Researcher: What stands out on this target, an arginase from Eubacteriales, is a phenylalanine on a surface loop, with an arginine just before it. The binder is a small helical protein of 72 residues. Here are both chains.

Target: MGKQITVFNFDHVYEQERFYKESSYQWIDLTDLTGVNGYLDEASMKEIRERMRQKERTYLNFIDSGNYHYMTYLLMEQIESDFTLVLFDHHTDMMPSRFGNLMSCGCWVKRALDENPYLKQVIIIGVSDSLLDTMEKQYKQRVSLFPQSEIERDDFWREKMIKQIEYPVYISVDKDVFDEEEAKTNWDQGSLTLRQLKLALNEIHNKKAIIGVDVCGESSTASKINDRANADILHMI
Starting binder: DIEKLAEKVDSDDKKELKKAIKAIGKYLVEHHGFSKKIFKQMMEELDSDDVTIEEYKMLLQFLTDIYKQANQ

Co-folded model of the target and the binder:
């Protein structure tokens, strides 16, 4: 009955949650890896790819905290035709690759745009207004930003978003996009509601092809609220 | 006293964070095979004006995790 999902357990947070237990789920244990927290070194990246290869690909994946959001970069490597990324996130994740060109939770969108030949378009929804001027000019033709202020102003952003989607859609949800009453993560948060996410996902589903979904955003001190949010998102998919 | 330095991940002082990063990174290079070349690049890049306090905190946590496993 339940859809098969994958749970990437980087930092033990999902061990305190239960949302996945009523689904058919795969558990990929990554708690033994060092060189993964916030930044991802080459050896750890190679090991994560190997563990991913040993499992069946699943439509819905849960990624632990936002410190590991670079997992979406690795999941998108499995896509072999042109696609659009729709990213619900309070951040752009387009920071420079720093410190010896390490992959990071802050740079993975930029790296994917530079390196993934099938990623044709990125739409980021719920980004902080303070970050609008931080994007480098060479990405402006492929990246559309729907900032928090636009999301708060009215509901027309959903129709605008749908009209802009040109390819089959991969969806990534960082729960830091949400108001703190919906989820509590270890990063600064926006103001989106779970109801607004549900409406957006339904509209994308009705008008476009969705080829995969992942979810991140956790906090070791907020397992109960995040477990509920994860269950709600799982039921939307 | 690397474990005390690791506790500074919540500091808002870049100088404190950099000092902790340097001490832990140097220890890892000297005792656990961490790349000297990568460590040098990290220390050079930390001085860029646009490196944020969150990037400092993330780097400190990254190195601390490696240290803790190496000394289990």
């Amino acid at each position: 009955m339940g859809k098969q999902i994958t749970v990437f357990n980087f930092d033990h947070v999902y061990e305190q949650e239960r949302f996945y237990k009523e689904s058919s789920y795969q558990w990929i244990d990554l708690t033994d890896l060092t060189g993964v927290n916030g930044y991802l070194d080459e050896a750890s990246m190679k090991e994560i790819r190997e563990r991913m290869r040993q499992k069946e690909r699943t439509y819905l994946n849960f990624i632990d905290s936002g410190n590991y959001h670079y997992m979406t970069y690795l999941l998108m490597e499995q896509i072999e035709s042109d696609f659009t990324l729709v990213l619900f996130d309070h951040h752009t994740d387009m920071m420079p690759s720093r410190f010896g060109n390490l992959m990071s939770c802050g740079c993975w969108v930029k790296r994917a745009l530079d390196e993934n030949p099938y990623l044709k378009q990125v739409i980021i929804i719920g980004v902080s207004d303070s970050l609008l001027d931080t994007m480098e000019k060479q990405y402006k033709q492929r990246v559309s930003l729907f900032p928090q202020s636009e999301i708060e102003r009215d509901d027309f952003w959903r129709e605008k978003m749908i009209k802009q989607i040109e390819y089959p859609v991969y969806i990534s949800v960082d729960k830091d996009v949400f108001d703190e009453e919906e989820a509590k993560t270890n990063w600064d948060q926006g103001s989106l509601t779970l109801r607004q996410l549900k409406l957006a996902l339904n509209e994308i589903h009705n008008k476009k092809a969705i080829i995969g979904v992942d979810v991140c955003g956790e906090s070791s001190t907020a397992s109960k609220i995040n477990d509920r949010a994860n269950a709600d998102i799982l039921h939307m998919i | 006293d690397i474990e005390k330095l690791a506790e500074k991940v919540d500091s808002d002082d870049k100088k404190e964070l950099k000092k902790a990063i340097k001490a832990i990174g140097k220890y890892l290079v000297e005792h656990h095979g961490f790349s000297k070349k990568i460590f040098k690049q990290m220390m050079e890049e930390l001085d860029s004006d646009d490196v944020t306090i969150e990037e400092y905190k993330m780097l400190l946590q990254f190195l601390t995790d490696i240290y803790k496993q190496a000394n289990q």

Researcher: How does the starting binder meet that loop?

Modeller: The phenylalanine is target F99. Binder M42, E45 and L46 on helix 3 pack on it, as does L59 on helix 4. Next to it, target R98 forms salt bridges with binder D50, in the loop between those helices, and E55. Further along helix 4, M58 and F62 reach target Y39 and its neighbors, while D65, I66 and Q69 meet the stretch from T31 to N37. Structures and outcomes alike are computed, and no experiment has tested any of them.

Researcher: The first step is Q to D at position 69, near the end of helix 4. Weaker or stronger?

Modeller: Neither, by prediction; the two rank about the same, and the incumbent stays. Q69 hydrogen-bonds to the backbone of target D32 and packs on T34. D69 keeps only the packing, perhaps because its side chain is shorter. Losing that one hydrogen bond seems to cost little.

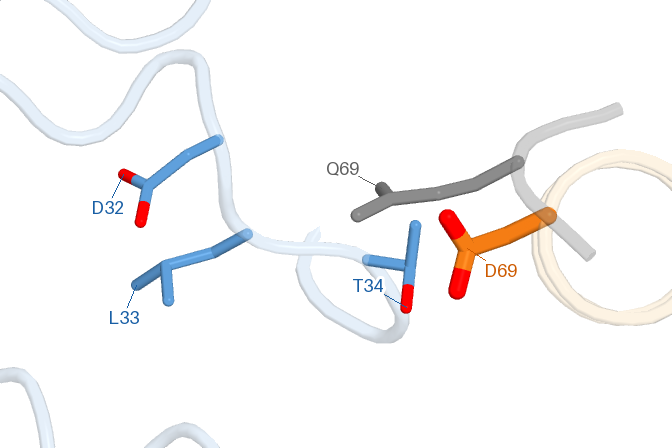
Q to D at position 69, with the old side chain in gray, the new one in orange and the target's D32, L33 and T34 in blue. In every panel, a dashed line is a polar contact in that particular model; the description keeps to bonds found in a majority of the models.

Researcher: Does V to P at position 51, in the loop before helix 4, impair binding?

Modeller: No; predicted binding is left about as it was, and the incumbent stays. V51 packs on target R98, and P51 packs on both R98 and F99. Around it, binder E45 gains a salt bridge with R98 while D50 loses its own. These changes may simply offset one another.

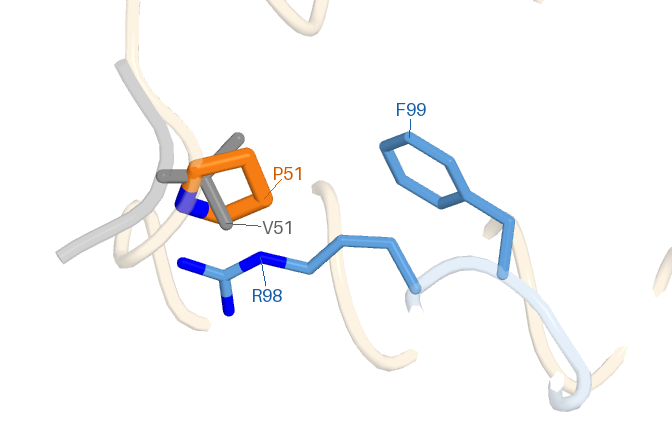
V to P at position 51, beside the target's R98 and F99.

Researcher: After D to T at position 65, on helix 4, does the binder bind more or less avidly?

Modeller: More avidly, the prediction says, and this becomes the incumbent. D65 hydrogen-bonds to target N37. T65 keeps that bond and also packs on N37, and neighboring I66 now packs on target T34. Threonine pairs a hydroxyl with a methyl group, which probably suits a spot offering both polar and packing contact.

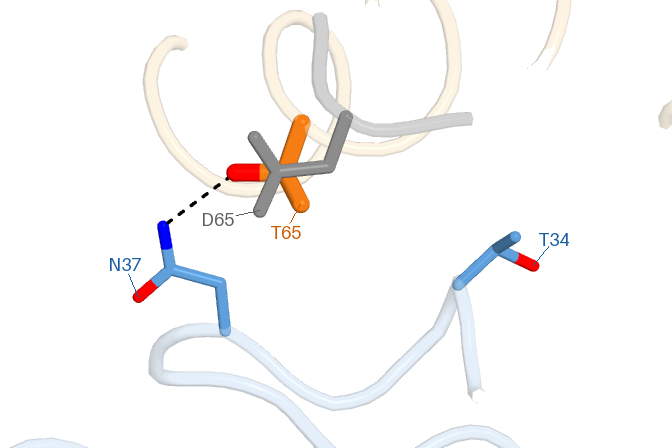
D to T at position 65, beside the target's T34 and N37.

Researcher: The next step has two mutations, D to H at position 50 and F to M at position 62. Weaker or stronger?

Modeller: Weaker, by prediction, so the incumbent stays. D50 holds target R98 with a backbone hydrogen bond and a salt bridge, whereas H50 hardly meets it. F62 packs on target G35 and Y39; M62 keeps Y39 but otherwise turns to M95, C105, G106 and W187, in a different pose. Losing the negative charge opposite R98 may contribute, but the two mutations can't be separated.

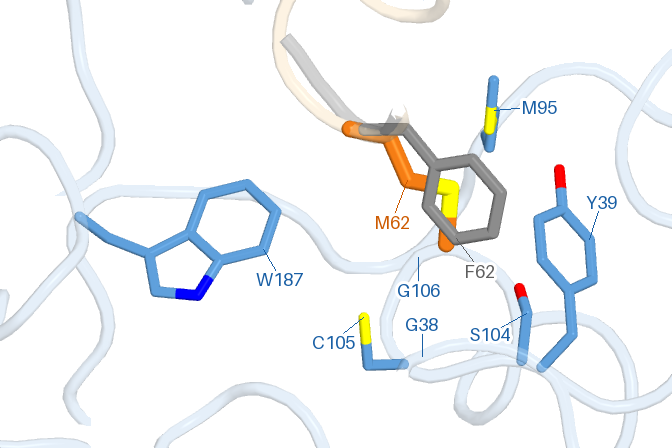
F to M at position 62, with the old binder laid onto the new pose and the target's Y39, M95, C105, G106 and W187 among the residues drawn.

Researcher: Now four together: L to F at 46, M to F at 58, L to I at 59 and F to R at 62. Do they impair binding?

Modeller: Yes, severely, according to the prediction; the incumbent stays. F46 has little left of L46's packing on target F99, and I59 keeps F99 but loses Y39. F58 gives up G38 and Y39 for M95, C105 and G106. R62 packs on G38, Y39, C105 and W187 and hydrogen-bonds to N67, while D50's salt bridge with R98 disappears. The pose shifts, perhaps because so much of the greasy core changes size or polarity at once. No single mutation can be blamed.

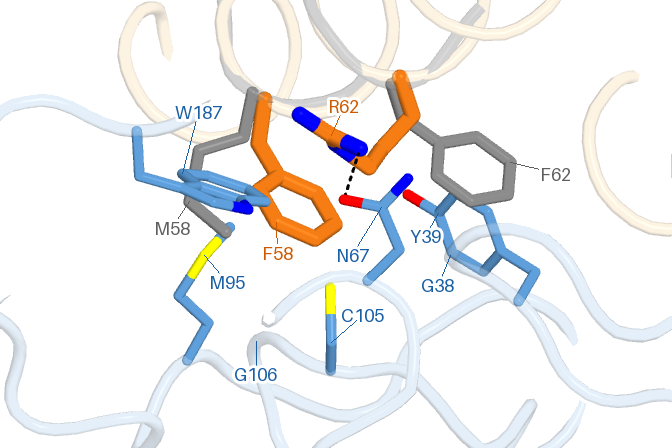
M to F at position 58 and F to R at position 62, with the old binder laid onto the new pose, near the target's G38, Y39, N67, C105 and W187.

Researcher: After E to D at position 45 and I to R at position 66, does the binder bind more or less avidly?

Modeller: Far less avidly, it is predicted, and the incumbent stays. E45 packs on target F99 and hydrogen-bonds to the backbone of F99 and G100; I66 packs on T34 and G35. The variant has no dependable predicted placement, so there are no new contacts to compare. A charged arginine replacing a greasy isoleucine is a plausible cause, but this step doesn't isolate it.

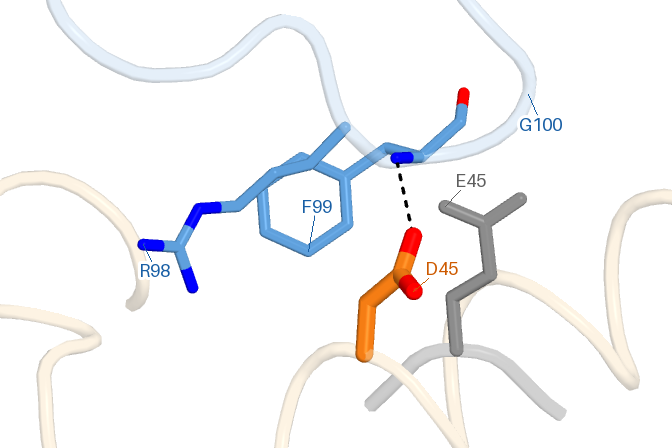
E to D at position 45, beside the target's R98, F99 and G100.

Researcher: Four again: Q to R at 41, E to D at 45, L to F at 59 and Q to K at 69. Weaker or stronger?

Modeller: Stronger, by prediction; this is the new incumbent. R41, like Q41, only grazes the target. D45 keeps E45's packing on F99 and its hydrogen bonds to the backbone of F99 and G100. F59 still packs on Y39 and F99. K69 adds hydrogen bonds to the backbone of T31 and L33 while keeping T34. Lysine's longer reach may help there, though the gain belongs to the group. It also shows that D45 is tolerated in this setting.

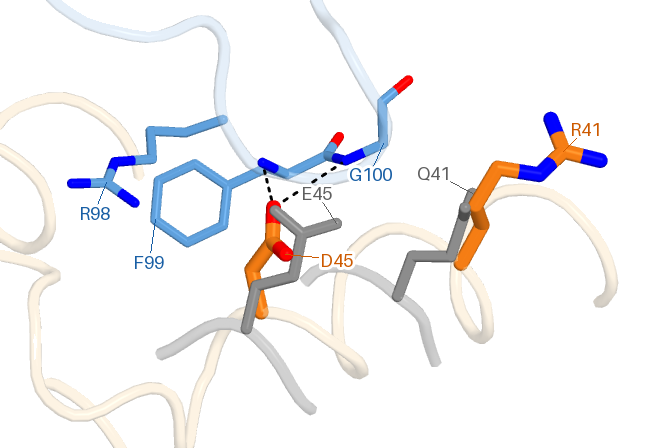
E to D at position 45 and Q to R at position 41, beside the target's R98, F99 and G100.

Researcher: Do M to N at position 58 and K to H at position 69 impair binding?

Modeller: Yes, badly, in the prediction, and the incumbent stays. M58 packs on target G38, Y39, C105 and W187, while N58 holds no lasting contact. H69 leaves T31, L33 and T34 for hydrogen bonds to D11, S65 and N186, in a different pose. Polar asparagine is probably a poor replacement for methionine among those residues, but H69 may share the blame.

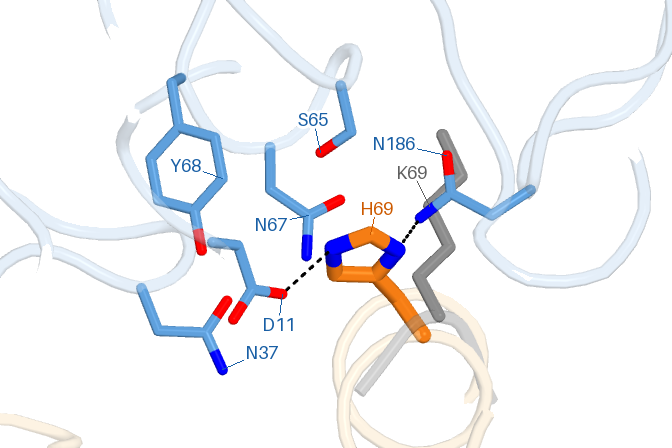
K to H at position 69, with the old binder laid onto the new pose and the target's D11, S65, N67 and N186 among the residues drawn.

Researcher: After R to K at position 41 and Y to F at position 56, does the binder bind more or less avidly?

Modeller: Apparently neither; predicted binding is about unchanged, and the incumbent stays. K41 grazes target G100 just as R41 does, and F56 packs on F99 as Y56 does. Both mutations keep the main character of the side chain, positive in one case and aromatic in the other, which fits the small effect. D50's salt bridge with R98 is lost, without a visible penalty.

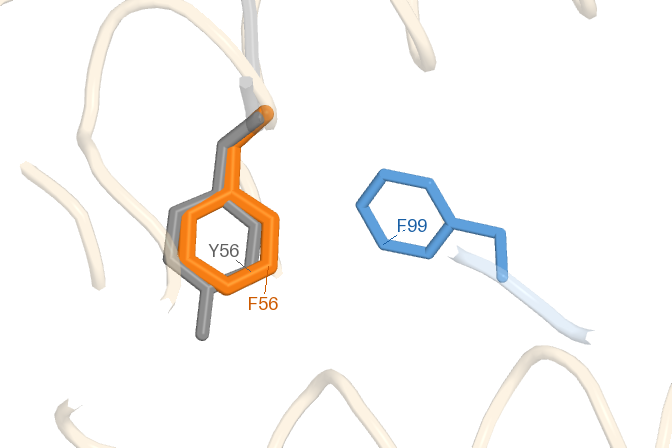
Y to F at position 56, beside the target's F99.

Researcher: M to F at position 58, this time alone. Weaker or stronger?

Modeller: Weaker, by prediction, so the incumbent stays. F58 packs on the same target residues as M58: G38, Y39, C105 and W187. Nearby, L46 gains packing on F99 and Y56 loses it. These contacts don't explain the drop.

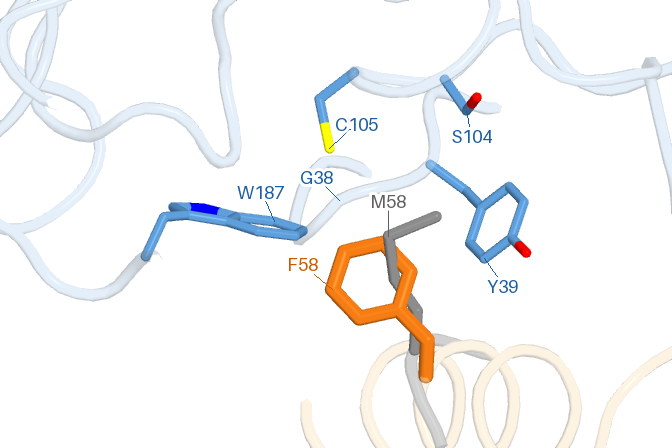
M to F at position 58, beside the target's G38, Y39, S104, C105 and W187.

Researcher: Do Q to Y at position 61 and K to S at position 69 impair binding?

Modeller: Yes, the prediction is far worse, and the incumbent stays. Y61 packs on target N37, which Q61 only grazes, but T65 loses both its hydrogen bond and its packing there. S69 still packs on T34 but loses the hydrogen bonds to the backbone of T31 and L33, probably because serine is too short. The step doesn't show which mutation costs more.

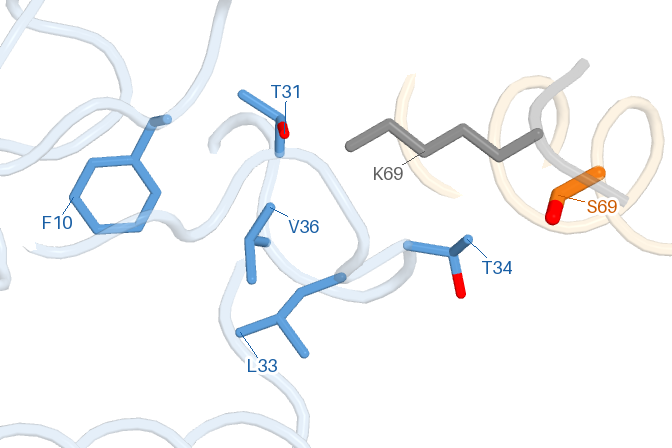
K to S at position 69, beside the target's F10, T31, L33, T34 and V36.

Researcher: After M to V at position 42 and M to F at position 58, does the binder bind more or less avidly?

Modeller: More avidly, by prediction, and this is the new incumbent. V42 keeps M42's packing on target F99 but drops L102, which binder I38 picks up. F58 keeps all of M58's contacts and adds N67. Since F58 alone is predicted to be weaker, V42 makes the difference in its company. Perhaps the smaller valine lets the helices settle around the ring.

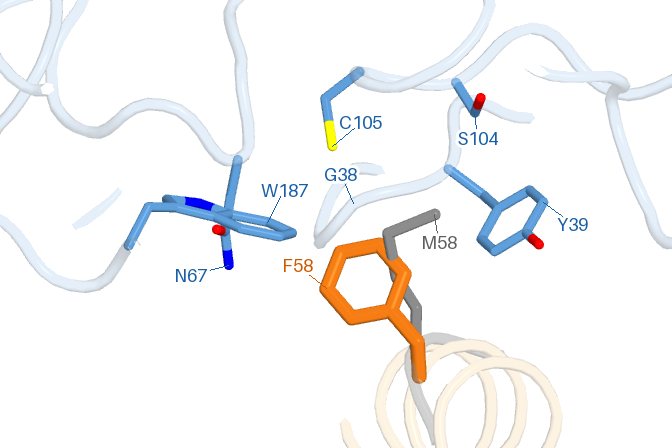
M to F at position 58, beside the target's G38, Y39, N67, C105 and W187.

Researcher: D to T at position 50 and E to T at position 55. Weaker or stronger?

Modeller: Far weaker, in the prediction; the incumbent stays. D50 and E55 both form salt bridges with target R98, and D50 adds a backbone hydrogen bond. With two threonines, the model can't place the binder reliably. Removing both negative charges facing an arginine is the likely reason, though their shares are unknown.

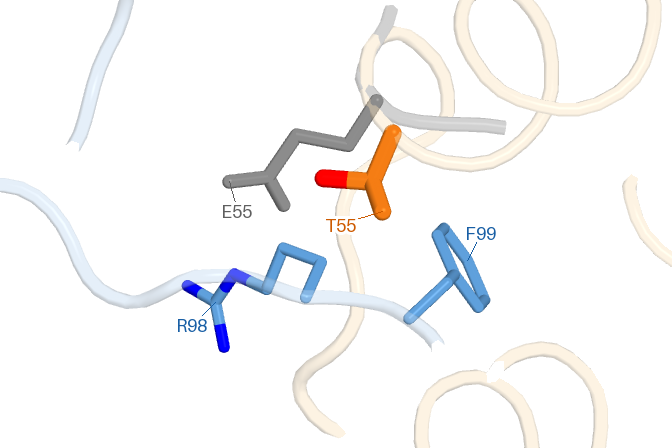
E to T at position 55, with the variant laid onto the earlier design's pose, beside the target's R98 and F99.

Researcher: Does F to E at position 62 impair binding?

Modeller: Yes, drastically, by prediction, and the incumbent stays. F62 packs on target G35, Y39 and L102. With E62 no trustworthy placement remains. This mutation stands alone, so the loss is its own, and a charged side chain probably can't replace an aromatic ring here.

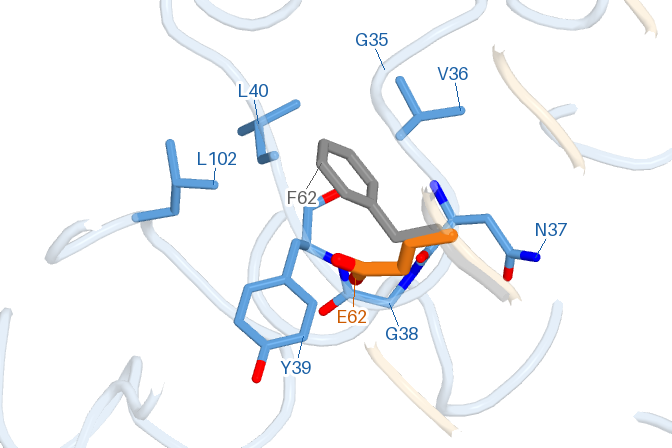
F to E at position 62, with the variant laid onto the earlier design's pose, near the target's G35, Y39 and L102.

Researcher: After K to A at position 8, on helix 1, and I to T at position 38, on helix 3, does the binder bind more or less avidly?

Modeller: More avidly, it is predicted, and the pair becomes the incumbent. Position 8 has no lasting target contact before or after. T38 packs on target L102, just as I38 does. The contacts don't explain the gain or show which mutation brings it.

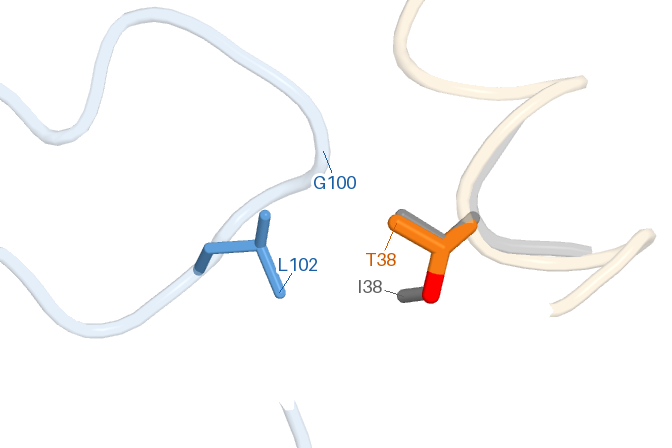
I to T at position 38, beside the target's G100 and L102.

Researcher: Four mutations: D to K at 47, D to E at 50, F to M at 58 and T to N at 65. Weaker or stronger?

Modeller: Weaker, by prediction, so the incumbent stays. Position 47 has no steady target contact either way. E50 hardly meets R98, despite keeping D50's charge. M58 loses F58's packing on W187, and N65 packs on N37 without T65's hydrogen bond. Side-chain length may matter at position 50, but the loss is shared among the four.

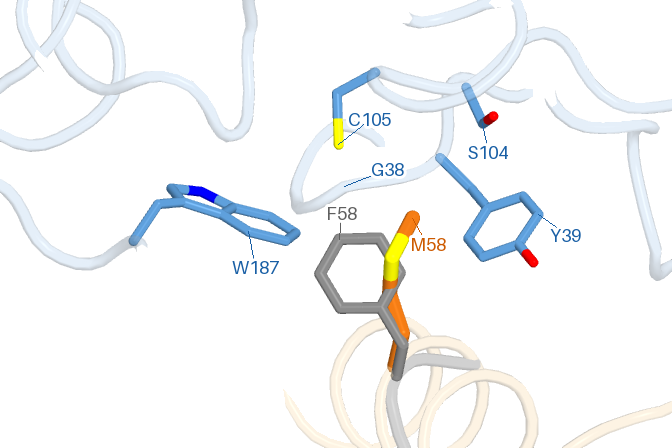
F to M at position 58, beside the target's G38, Y39, S104, C105 and W187.

Researcher: Do T to R at position 38 and D to H at position 45 impair binding?

Modeller: Yes, by a wide margin in the prediction, and the incumbent stays. R38 loses T38's packing on target L102. H45 still packs on R98 and F99 but loses D45's hydrogen bond to the backbone of G100, and R41 no longer packs on G100. Giving up a negative charge beside R98 may hurt, though R38 could matter as much.

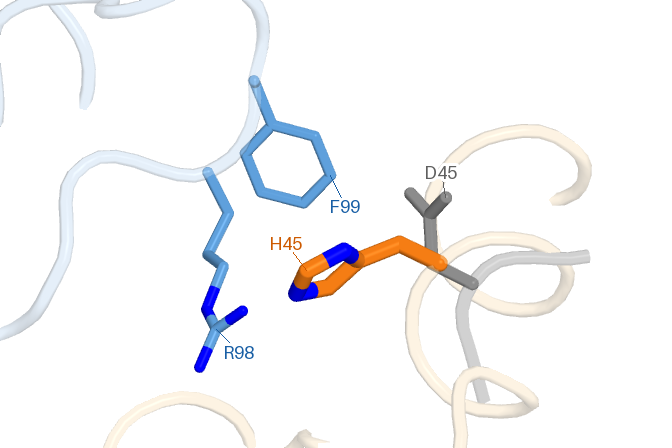
D to H at position 45, with the old binder laid onto the new pose, beside the target's R98 and F99.

Researcher: After L to K at position 46 and D to S at position 50, does the binder bind more or less avidly?

Modeller: Less avidly, the prediction says, and the incumbent stays. K46 has none of L46's packing on target F99. S50 keeps the backbone hydrogen bond to R98 and adds a side-chain one, but it can't form D50's salt bridge. Either loss could matter: a greasy contact at 46, a charge at 50.

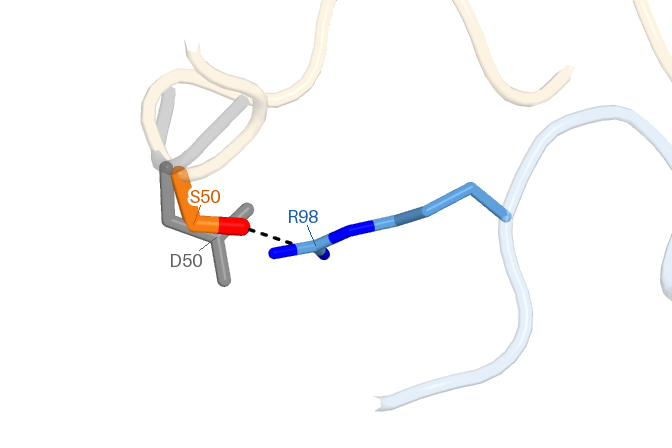
D to S at position 50, beside the target's R98.

Researcher: Which design is best overall?

Modeller: The one with A8 and T38, which also carries R41, V42, D45, F58, F59, T65 and K69. It is predicted to be far better than the start.

Final binder: DIEKLAEAVDSDDKKELKKAIKAIGKYLVEHHGFSKKTFKRVMEDLDSDDVTIEEYKFFLQFLTTIYKKANQ

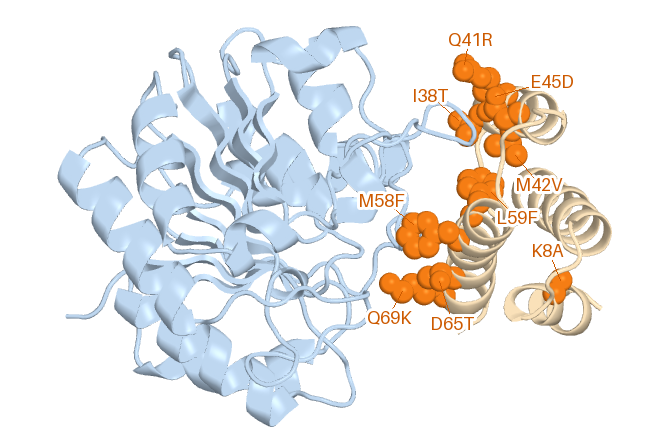
The whole final complex, with the target in pale blue, the binder in pale orange and the side chains that differ from the start as orange spheres.

Researcher: So what does this target want from a binder?

Modeller: Around target F99, the predictions favor a greasy patch: V42, L46, Y56 and F59, with D45 reaching the loop's backbone. F56 does about as well as Y56 when tested with K41. Facing R98, they favor acids, D50 and E55. Every replacement tried at 50 ranks lower, even glutamate, but always alongside other mutations.

On helix 4, F62 is the clearest requirement, since glutamate there ruins the prediction by itself. Position 58 wants a large greasy side chain; phenylalanine pays off with V42 but not with M42. At 65, threonine beats aspartate on its own. I66 looks worth keeping greasy, and K69 suits the backbone near T31 and L33, though its benefit is seen only within a group.

What to avoid is charge in the greasy center, loss of the acids facing R98, and short or rerouted side chains at 69. Much of this comes from combined mutations, so single changes at 46, 50, 55, 66 and 69 would be the most useful to test next.